# Interface mutations in a nanobody directed at tubulin-specific chaperone A

## The starting complex

The starting design is a nanobody (VHH) modelled against a helical surface of tubulin-specific chaperone A from *Lepeophtheirus salmonis*. All structures and binding outcomes here are computed, and none rests on an affinity measurement.

Target sequence: MDQKIKKLKIQTGVVKRLGKEKLSYRKEADMQKAKVEKMKADGRDECEVKKMNECMQESLMMIPDCHRRLENAIPELKAILNEFNSEEYNGNGDVLAAKKALEDSEEHLKAQ

Starting nanobody: EVQLVESGGGLVQAGGSLRLSCVASGITDSIYNMAWYRQPPGNERDWVATIRGRMLRYADSVKGRFTVSRDNAKNTLYLQMNSLEPEDTATYYCWDKIFEIWGQGTLVTVSS

In silico complex, binder last:
């Protein structure tokens, strides 16, 4: 009971976190891009603009990293979830959360 | 269920040091987007520091005195606080941006 469910919960968390992290870095990169453009328009110091641009580039680099780690984590969650395919687990909260995480992760992978 | 548990708070003399810990239970193998906040008595919660991937950012009031670090193997975020001043007295909270959850806080009291 506890060992199977614990494994499911942990891998569900891994998939959820990686998807949310990918989304978070995209949002931050977009915000940082807008801030760089505003700083340039406001005539801010070149060193300050360069620092913000470096933050933006680091955020952009993390997106493909999260994508690859998410791609690797999904098959493992699917394999674990297959151990819960009997009707007795229909409506189980952890199983439902895992299915939701997989659905969300497919959308996260499609996002460019 | 994901939980954040802070520890390491206490009473310290001005000029002293403390290291706070935030253990992230139920999260996987990485701590990529977390922050420390503090709430001085009778005031609002203030941002202290953020760790995001490899980037560390600090509030101006703590730069040079506080250091954030992480131990991914232990799922623990640390806040090393040096050269403490009475105005650093506050309840310190860790916050996970990805799951948008707070810890329960740990009280730091700096006496003059």
């Amino acid at each position: 009971m506890d060992q199977k469910i614990k494994k499911l919960k942990i891998q569900t968390g891994v998939v959820k976190r990686l998807g949310k992290e990918k989304l978070s870095y995209r949002k931050e990169a977009d915000m940082q891009k807008a801030k760089v453009e505003k700083m340039k328009a406001d005539g801010r110091d070149e060193c300050e603009v360069k620092k913000m641009n470096e933050c933006m580039q680091e955020s952009l680099m993390m997106i493909p990293d999260c994508h690859r780690r998410l791609e690797n984590a999904i098959p493992e969650l699917k394999a674990i979830l297959n151990e819960f395919n009997s009707e007795e687990y229909n409506g189980n909260g952890d199983v439902l959360a895992a299915k939701k995480a997989l659905e969300d992760s497919e959308e996260h992978l499609k996002a460019q | 269920e994901v939980q954040l548990v802070e520890s390491g708070g206490g009473l310290v003399q001005a000029g002293g040091s403390l290291r706070l810990s935030c253990v992230a239970s139920g999260i996987t193998d990485s701590i990529y987007n977390m922050a420390w906040y503090r709430q001085p008595p009778g005031n609002e919660r203030d941002w202290v520091a953020t760790i995001r991937g490899r980037m560390l950012r600090y509030a101006d009031s703590v730069k040079g005195r506080f250091t954030v670090s992480r131990d991914n193997a232990k799922n623990t975020l640390y806040l090393q606080m040096n050269s403490l001043e009475p105005e650093d007295t506050a309840t310190y909270y860790c916050w996970d941006k990805i799951f948008e959850i707070w810890g329960q806080g740990t009280l730091v009291t700096v006496s003059s």

Residues are numbered sequentially along each chain, without an antibody numbering scheme. In CDR1, Ile27 lies against target Arg17, Thr28 against Val14, and Tyr32 against Glu21 and Arg69, while Asn33 hydrogen-bonds to Glu28. In CDR2, Arg52 reaches target Tyr25, Glu28 and Ser59, and Met55 rests on Cys55 and Glu58. In CDR3, Asp96 forms a salt bridge with target Arg17, and Ile98 and Phe99 cover the stretch from Lys16 to Glu21.

Each mutant is compared with the baseline, the best design up to that point, which is initially the starting nanobody.

## The surface around target Arg17

If the binder takes on p.Ile27Asp in CDR1, its engagement with the target will likely be impaired. Ile27 packs against target Arg17, whereas the mutant cannot be placed with confidence. Aspartate might in principle pair with arginine, but the result suggests that nonpolar contact is more useful here.

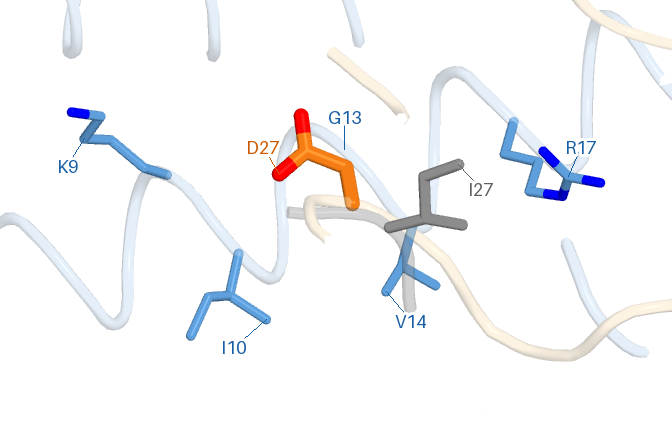
Binder p.Ile27Asp near target Val14 and Arg17, with the old side chain in gray, the new one in orange and target residues in blue. These views use one predicted model apiece and draw its polar contacts as dashes; some don't hold up in repeat predictions, and the text doesn't count them.

The predicted binding verdict for p.Asp96Gln in CDR3 is a worsening. Asp96 makes a salt bridge with target Arg17, and no reliable pose emerges for the mutant. Glutamine can still hydrogen-bond but carries no charge, so the lost ion pair is the probable cost.

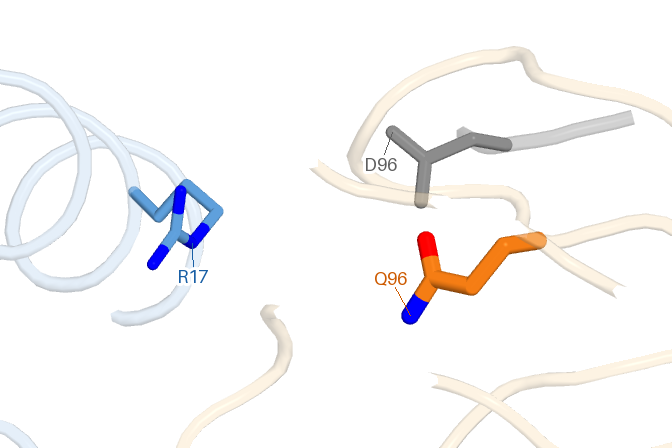
Binder p.Asp96Gln beside target Arg17.

The CDR3 mutation p.Phe99Tyr leaves predicted affinity about unchanged. Phe99 lies along target Lys16 and Arg17, whose long side chains offer hydrocarbon surface beneath their charged tips. Tyrosine keeps the aromatic ring and may pack similarly, although its placement is uncertain. The baseline retains Phe99.

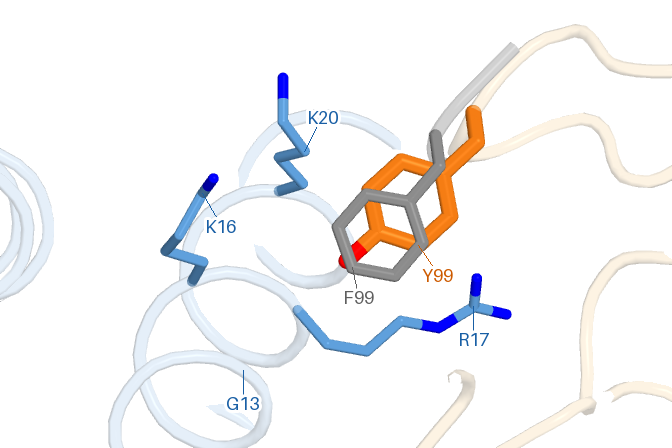
Binder p.Phe99Tyr with target Gly13, Lys16, Arg17 and Lys20.

With p.Phe99Lys, engagement is expected to be impaired. The mutant has no dependable pose, but lysine would remove the ring and bring a positive charge up to target Lys16 and Arg17. Either effect could explain why it fares worse than tyrosine.

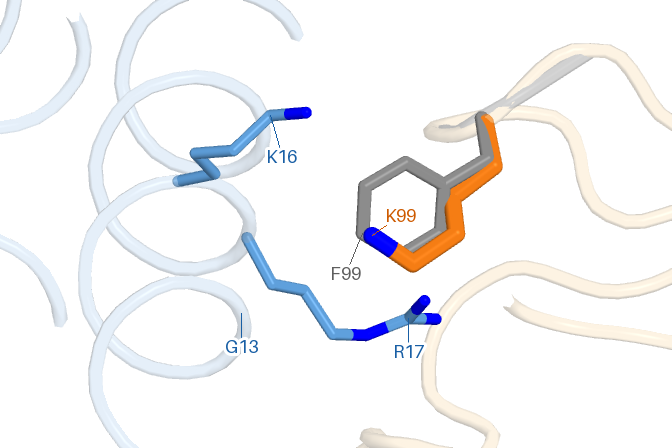
Binder p.Phe99Lys, overlaid on the earlier design's pose, near target Gly13, Lys16 and Arg17.

For p.Ile98His, also in CDR3, the computed verdict is worse binding. Ile98 nestles against target Arg17, Lys20 and Glu21, while the histidine's contacts remain unresolved. A flat, polar ring is plausibly a poor substitute for a branched hydrocarbon among the stems of these side chains.

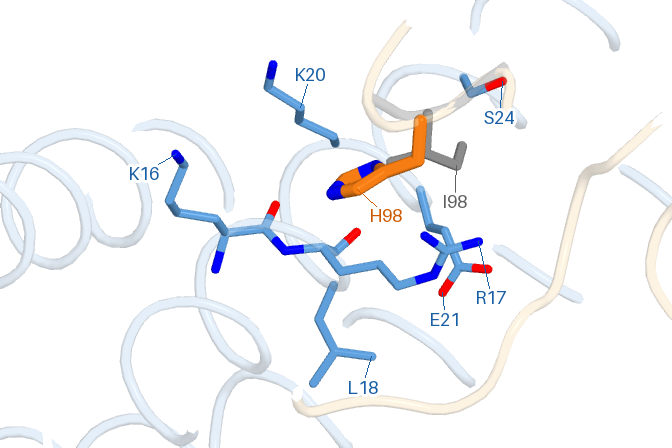
Binder p.Ile98His, overlaid on the earlier design's pose, with target residues including Arg17, Lys20 and Glu21.

## The surface from target Glu21 to Glu28

The CDR1 mutation p.Asn33His lowers predicted affinity. Asn33 hydrogen-bonds to target Glu28, and the mutant yields no trustworthy arrangement. Histidine can also donate a hydrogen bond, but its larger ring may not fit where the small amide does.

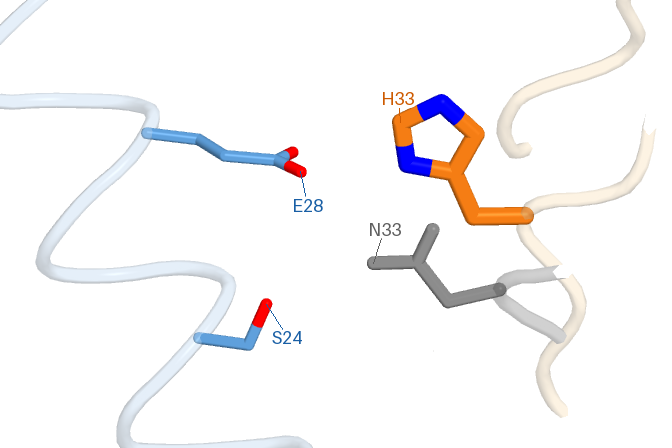
Binder p.Asn33His near target Ser24 and Glu28.

If the binder carries p.Ile98Arg, its engagement will likely be weakened. Arginine could conceivably reach target Glu21, but it would also sit beside the positive Arg17 and Lys20 and give up the compact shape of isoleucine. Without a secure pose, repulsion and lost packing cannot be told apart.

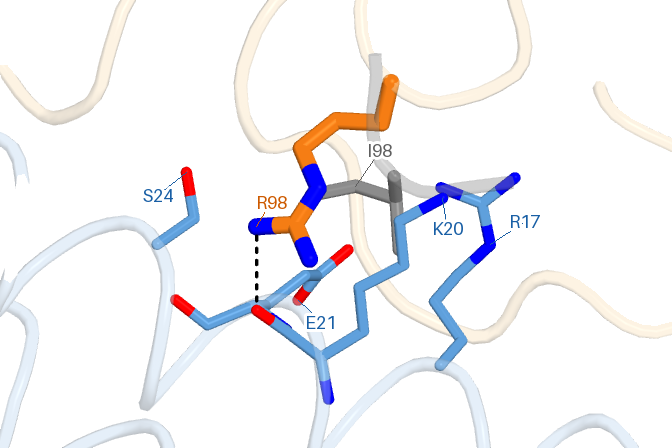
Binder p.Ile98Arg with target Arg17, Lys20, Glu21 and Ser24.

The predicted verdict for p.Arg52Leu in CDR2 is steady binding. Arg52 packs against target Tyr25 and Glu28, forms a salt bridge with Glu28 and hydrogen-bonds to Ser59. Leucine can make neither polar interaction, so the old contacts do not explain the tolerance. Nonpolar packing might compensate, but the mutant's pose is uncertain, and Arg52 stays.

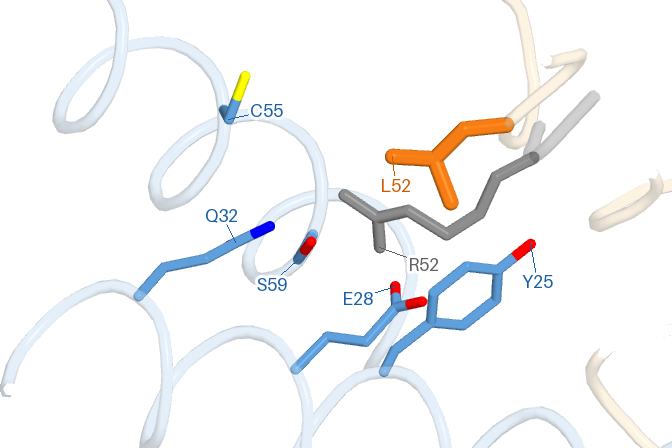
Binder p.Arg52Leu near target Tyr25, Glu28 and Ser59.

At the same position, p.Arg52Glu reduces computed affinity, again without a well-defined pose. Since leucine is tolerated, losing the salt bridge is unlikely to be the whole cause. A negative charge facing target Glu28 is the more plausible penalty.

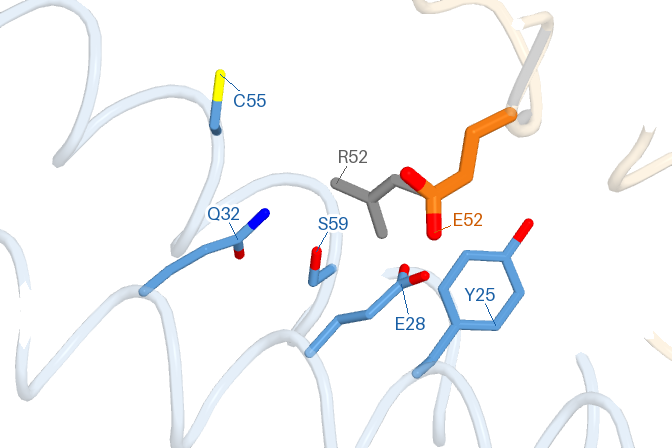
Binder p.Arg52Glu, overlaid on the earlier design's pose, near target Tyr25, Glu28 and Ser59.

## The CDR1 loop

With p.Thr28Leu, engagement will likely be preserved. Thr28 touches target Val14, a nonpolar partner that should also suit leucine. The larger side chain brings no evident advantage and no firm placement, and the mutation is not carried forward.

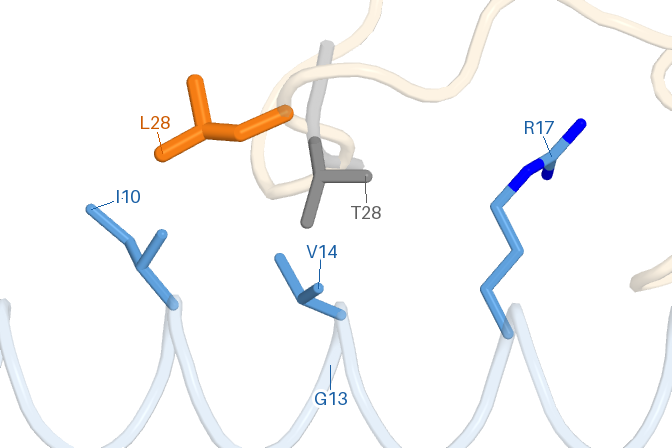
Binder p.Thr28Leu with target Ile10, Gly13, Val14 and Arg17.

For p.Ile31Leu, the predicted verdict is improved binding. Ile31 only grazes target Arg17, Leu31 keeps no consistent contact with the target, and binder Thr28 loses its packing against Val14. These contacts do not account for the gain, though moving the side-chain branch away from the backbone may let the loop settle differently. This mutant becomes the baseline.

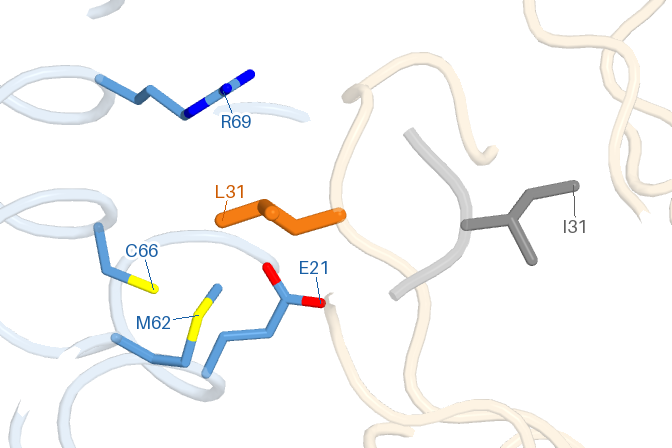
Binder p.Ile31Leu, with the old binder overlaid on the new pose, near target Glu21, Met62, Cys66 and Arg69.

The neighbouring mutation p.Ser30Ala raises predicted affinity. In the baseline, Ser30 hydrogen-bonds to target Arg69. Ala30 instead packs against Arg17 and hydrogen-bonds to it through the backbone, while binder Ile27 gains contact with target Gly13 and Val14. Giving up the hydroxyl appears to let CDR1 lie more closely along this helix. The baseline now carries Ala30 and Leu31.

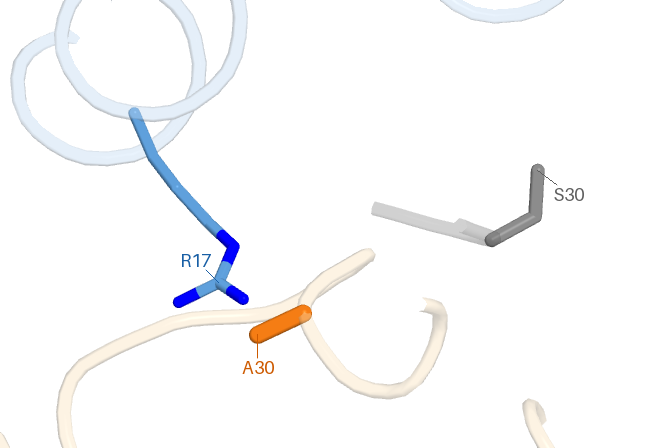
Binder p.Ser30Ala, with the old binder overlaid on the new pose, beside target Arg17.

## Contacts across the three loops

If the binder takes on p.Arg57Gln in CDR2, its engagement is expected to hold. Arg57 forms a salt bridge with target Glu58, whereas Gln57 merely brushes Cys55. CDR1 contacts also change: binder Thr28, Asp29 and Tyr32 gain packing on target Ile10, Leu18 and Met62, respectively, while Ile27 leaves Gly13 and Val14 and Ala30 stops packing on Arg17. Gains and losses may roughly cancel, and the baseline keeps Arg57.

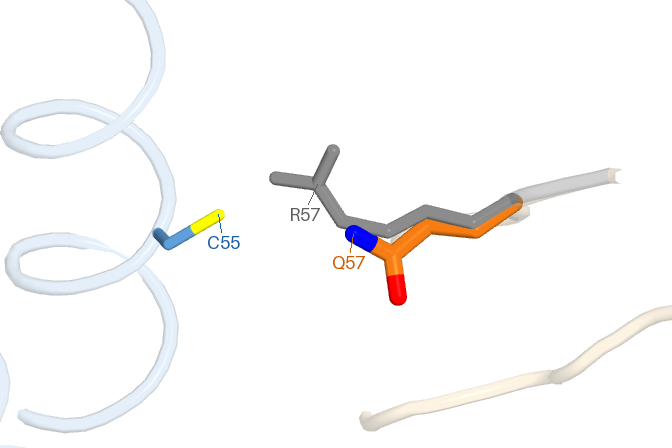
Binder p.Arg57Gln, with the old binder overlaid on the new pose, beside target Cys55.

The computed verdict for p.Ile98Thr in CDR3 is much worse binding. Threonine keeps the branching of isoleucine but is shorter and more polar. The mutant cannot be positioned reliably, and the result suggests that branching alone does not replace the hydrocarbon bulk against target Arg17, Lys20 and Glu21.

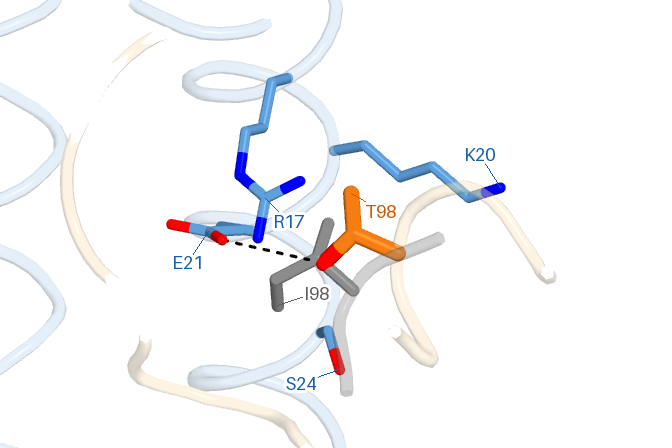
Binder p.Ile98Thr with target Arg17, Lys20, Glu21 and Ser24.

In CDR1, p.Ala30Gly sharply lowers predicted affinity. Gly30 has no lasting contact with the target, so both the packing and the backbone hydrogen bond to Arg17 disappear. Glycine is chemically able to make that bond, which suggests that the alanine methyl helps hold the loop in position, through packing or by restricting flexibility.

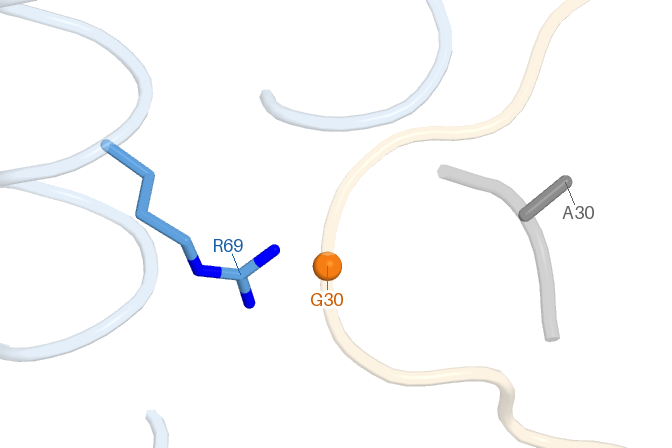
Binder p.Ala30Gly, with the old binder overlaid on the new pose, near target Arg69.

With p.Lys97Pro in CDR3, engagement will likely be greatly enhanced. Lys97 forms a salt bridge with target Glu28, while Pro97 has no persistent target contact. Elsewhere, binder Asn33 gains a backbone hydrogen bond to target Arg17 and a hydrogen bond to Tyr25, and Phe99 regains packing on Lys16, although Arg52 loses its bond to Ser59. The benefit therefore seems indirect, perhaps because proline restrains CDR3 in a shape that seats the surrounding residues better. Pro97 joins the baseline.

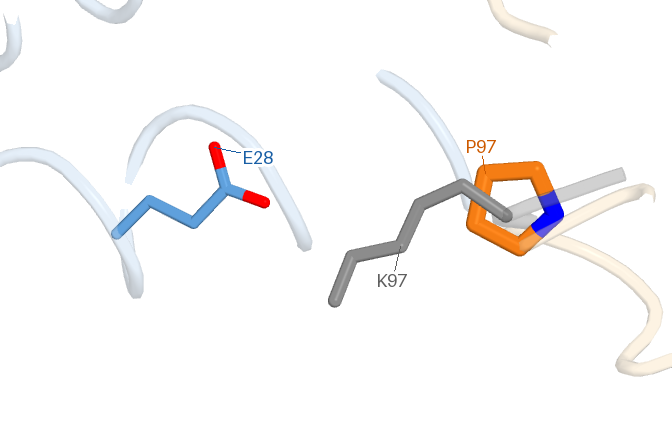
Binder p.Lys97Pro near target Glu28.

For p.Ile98Asn, the predicted verdict is far worse binding. Ile98 still packs against target Arg17, Lys20 and Glu21 in the baseline, and the mutant has no convincing pose. As with histidine, arginine and threonine, a more polar side chain seems unable to stand in for that nonpolar contact.

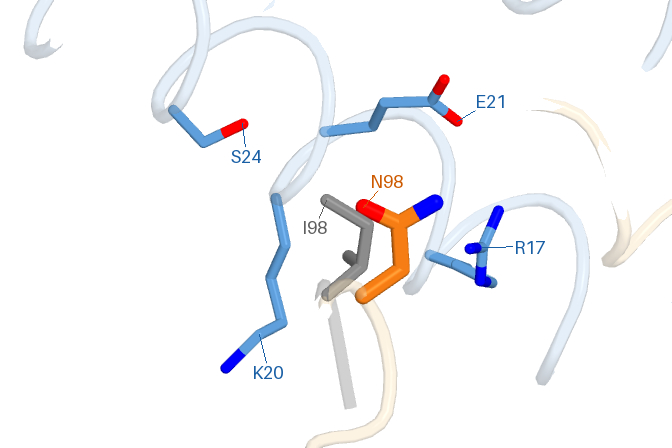
Binder p.Ile98Asn, overlaid on the earlier design's pose, with target Arg17, Lys20, Glu21 and Ser24.

## The resulting complex

The best design carries p.Ser30Ala, p.Ile31Leu and p.Lys97Pro. It is predicted to bind far better than the starting nanobody, and its interface is modelled with confidence.

Final nanobody: EVQLVESGGGLVQAGGSLRLSCVASGITDALYNMAWYRQPPGNERDWVATIRGRMLRYADSVKGRFTVSRDNAKNTLYLQMNSLEPEDTATYYCWDPIFEIWGQGTLVTVSS

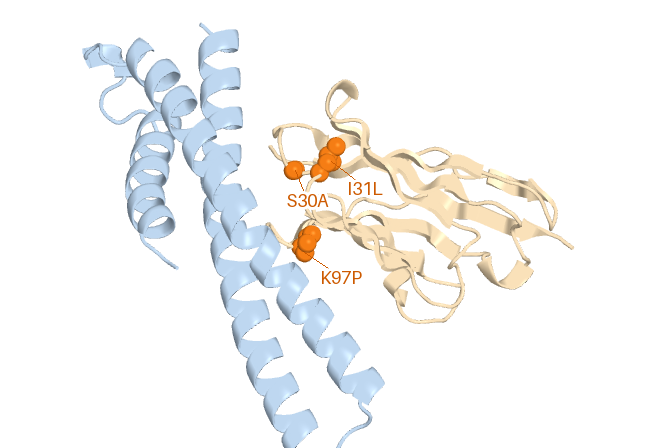
The whole final complex, with the target in pale blue, the binder in pale orange and the side chains that differ from the start as orange spheres.

## What the target asks of a binder

The predictions favor an interface centred on target Arg17. Binder Asp96 pairs with its charge, Ala30 and Asn33 hydrogen-bond to it through their backbones, and Ile27, Ala30, Ile98 and Phe99 pack around it. The preferred side chains are nonpolar at 27, alanine at 30, a small amide at 33, an acid at 96, isoleucine at 98 and an aromatic ring at 99. Position 98 accepts none of the replacements tried, although no other purely nonpolar residue is among them.

Farther out, binder Arg52 packs on target Tyr25 and pairs with Glu28, and Arg57 pairs with Glu58. Both appear replaceable, by leucine and glutamine respectively. Binder Asp29 and Tyr32 meet target Arg69, and Met55 lies on Glu58, Met61 and Met62, but these positions remain untested. Leu31 and Pro97 are favored without steady target contact, probably for their effect on loop shape.

The predictions argue against acids at 27 and 52, glycine at 30, histidine at 33, a neutral amide at 96, polar or charged residues at 98 and lysine at 99. Although this surface is rich in charge, it appears to reward nonpolar packing along its long side chains, with well-shaped loops counting for more than some individual salt bridges.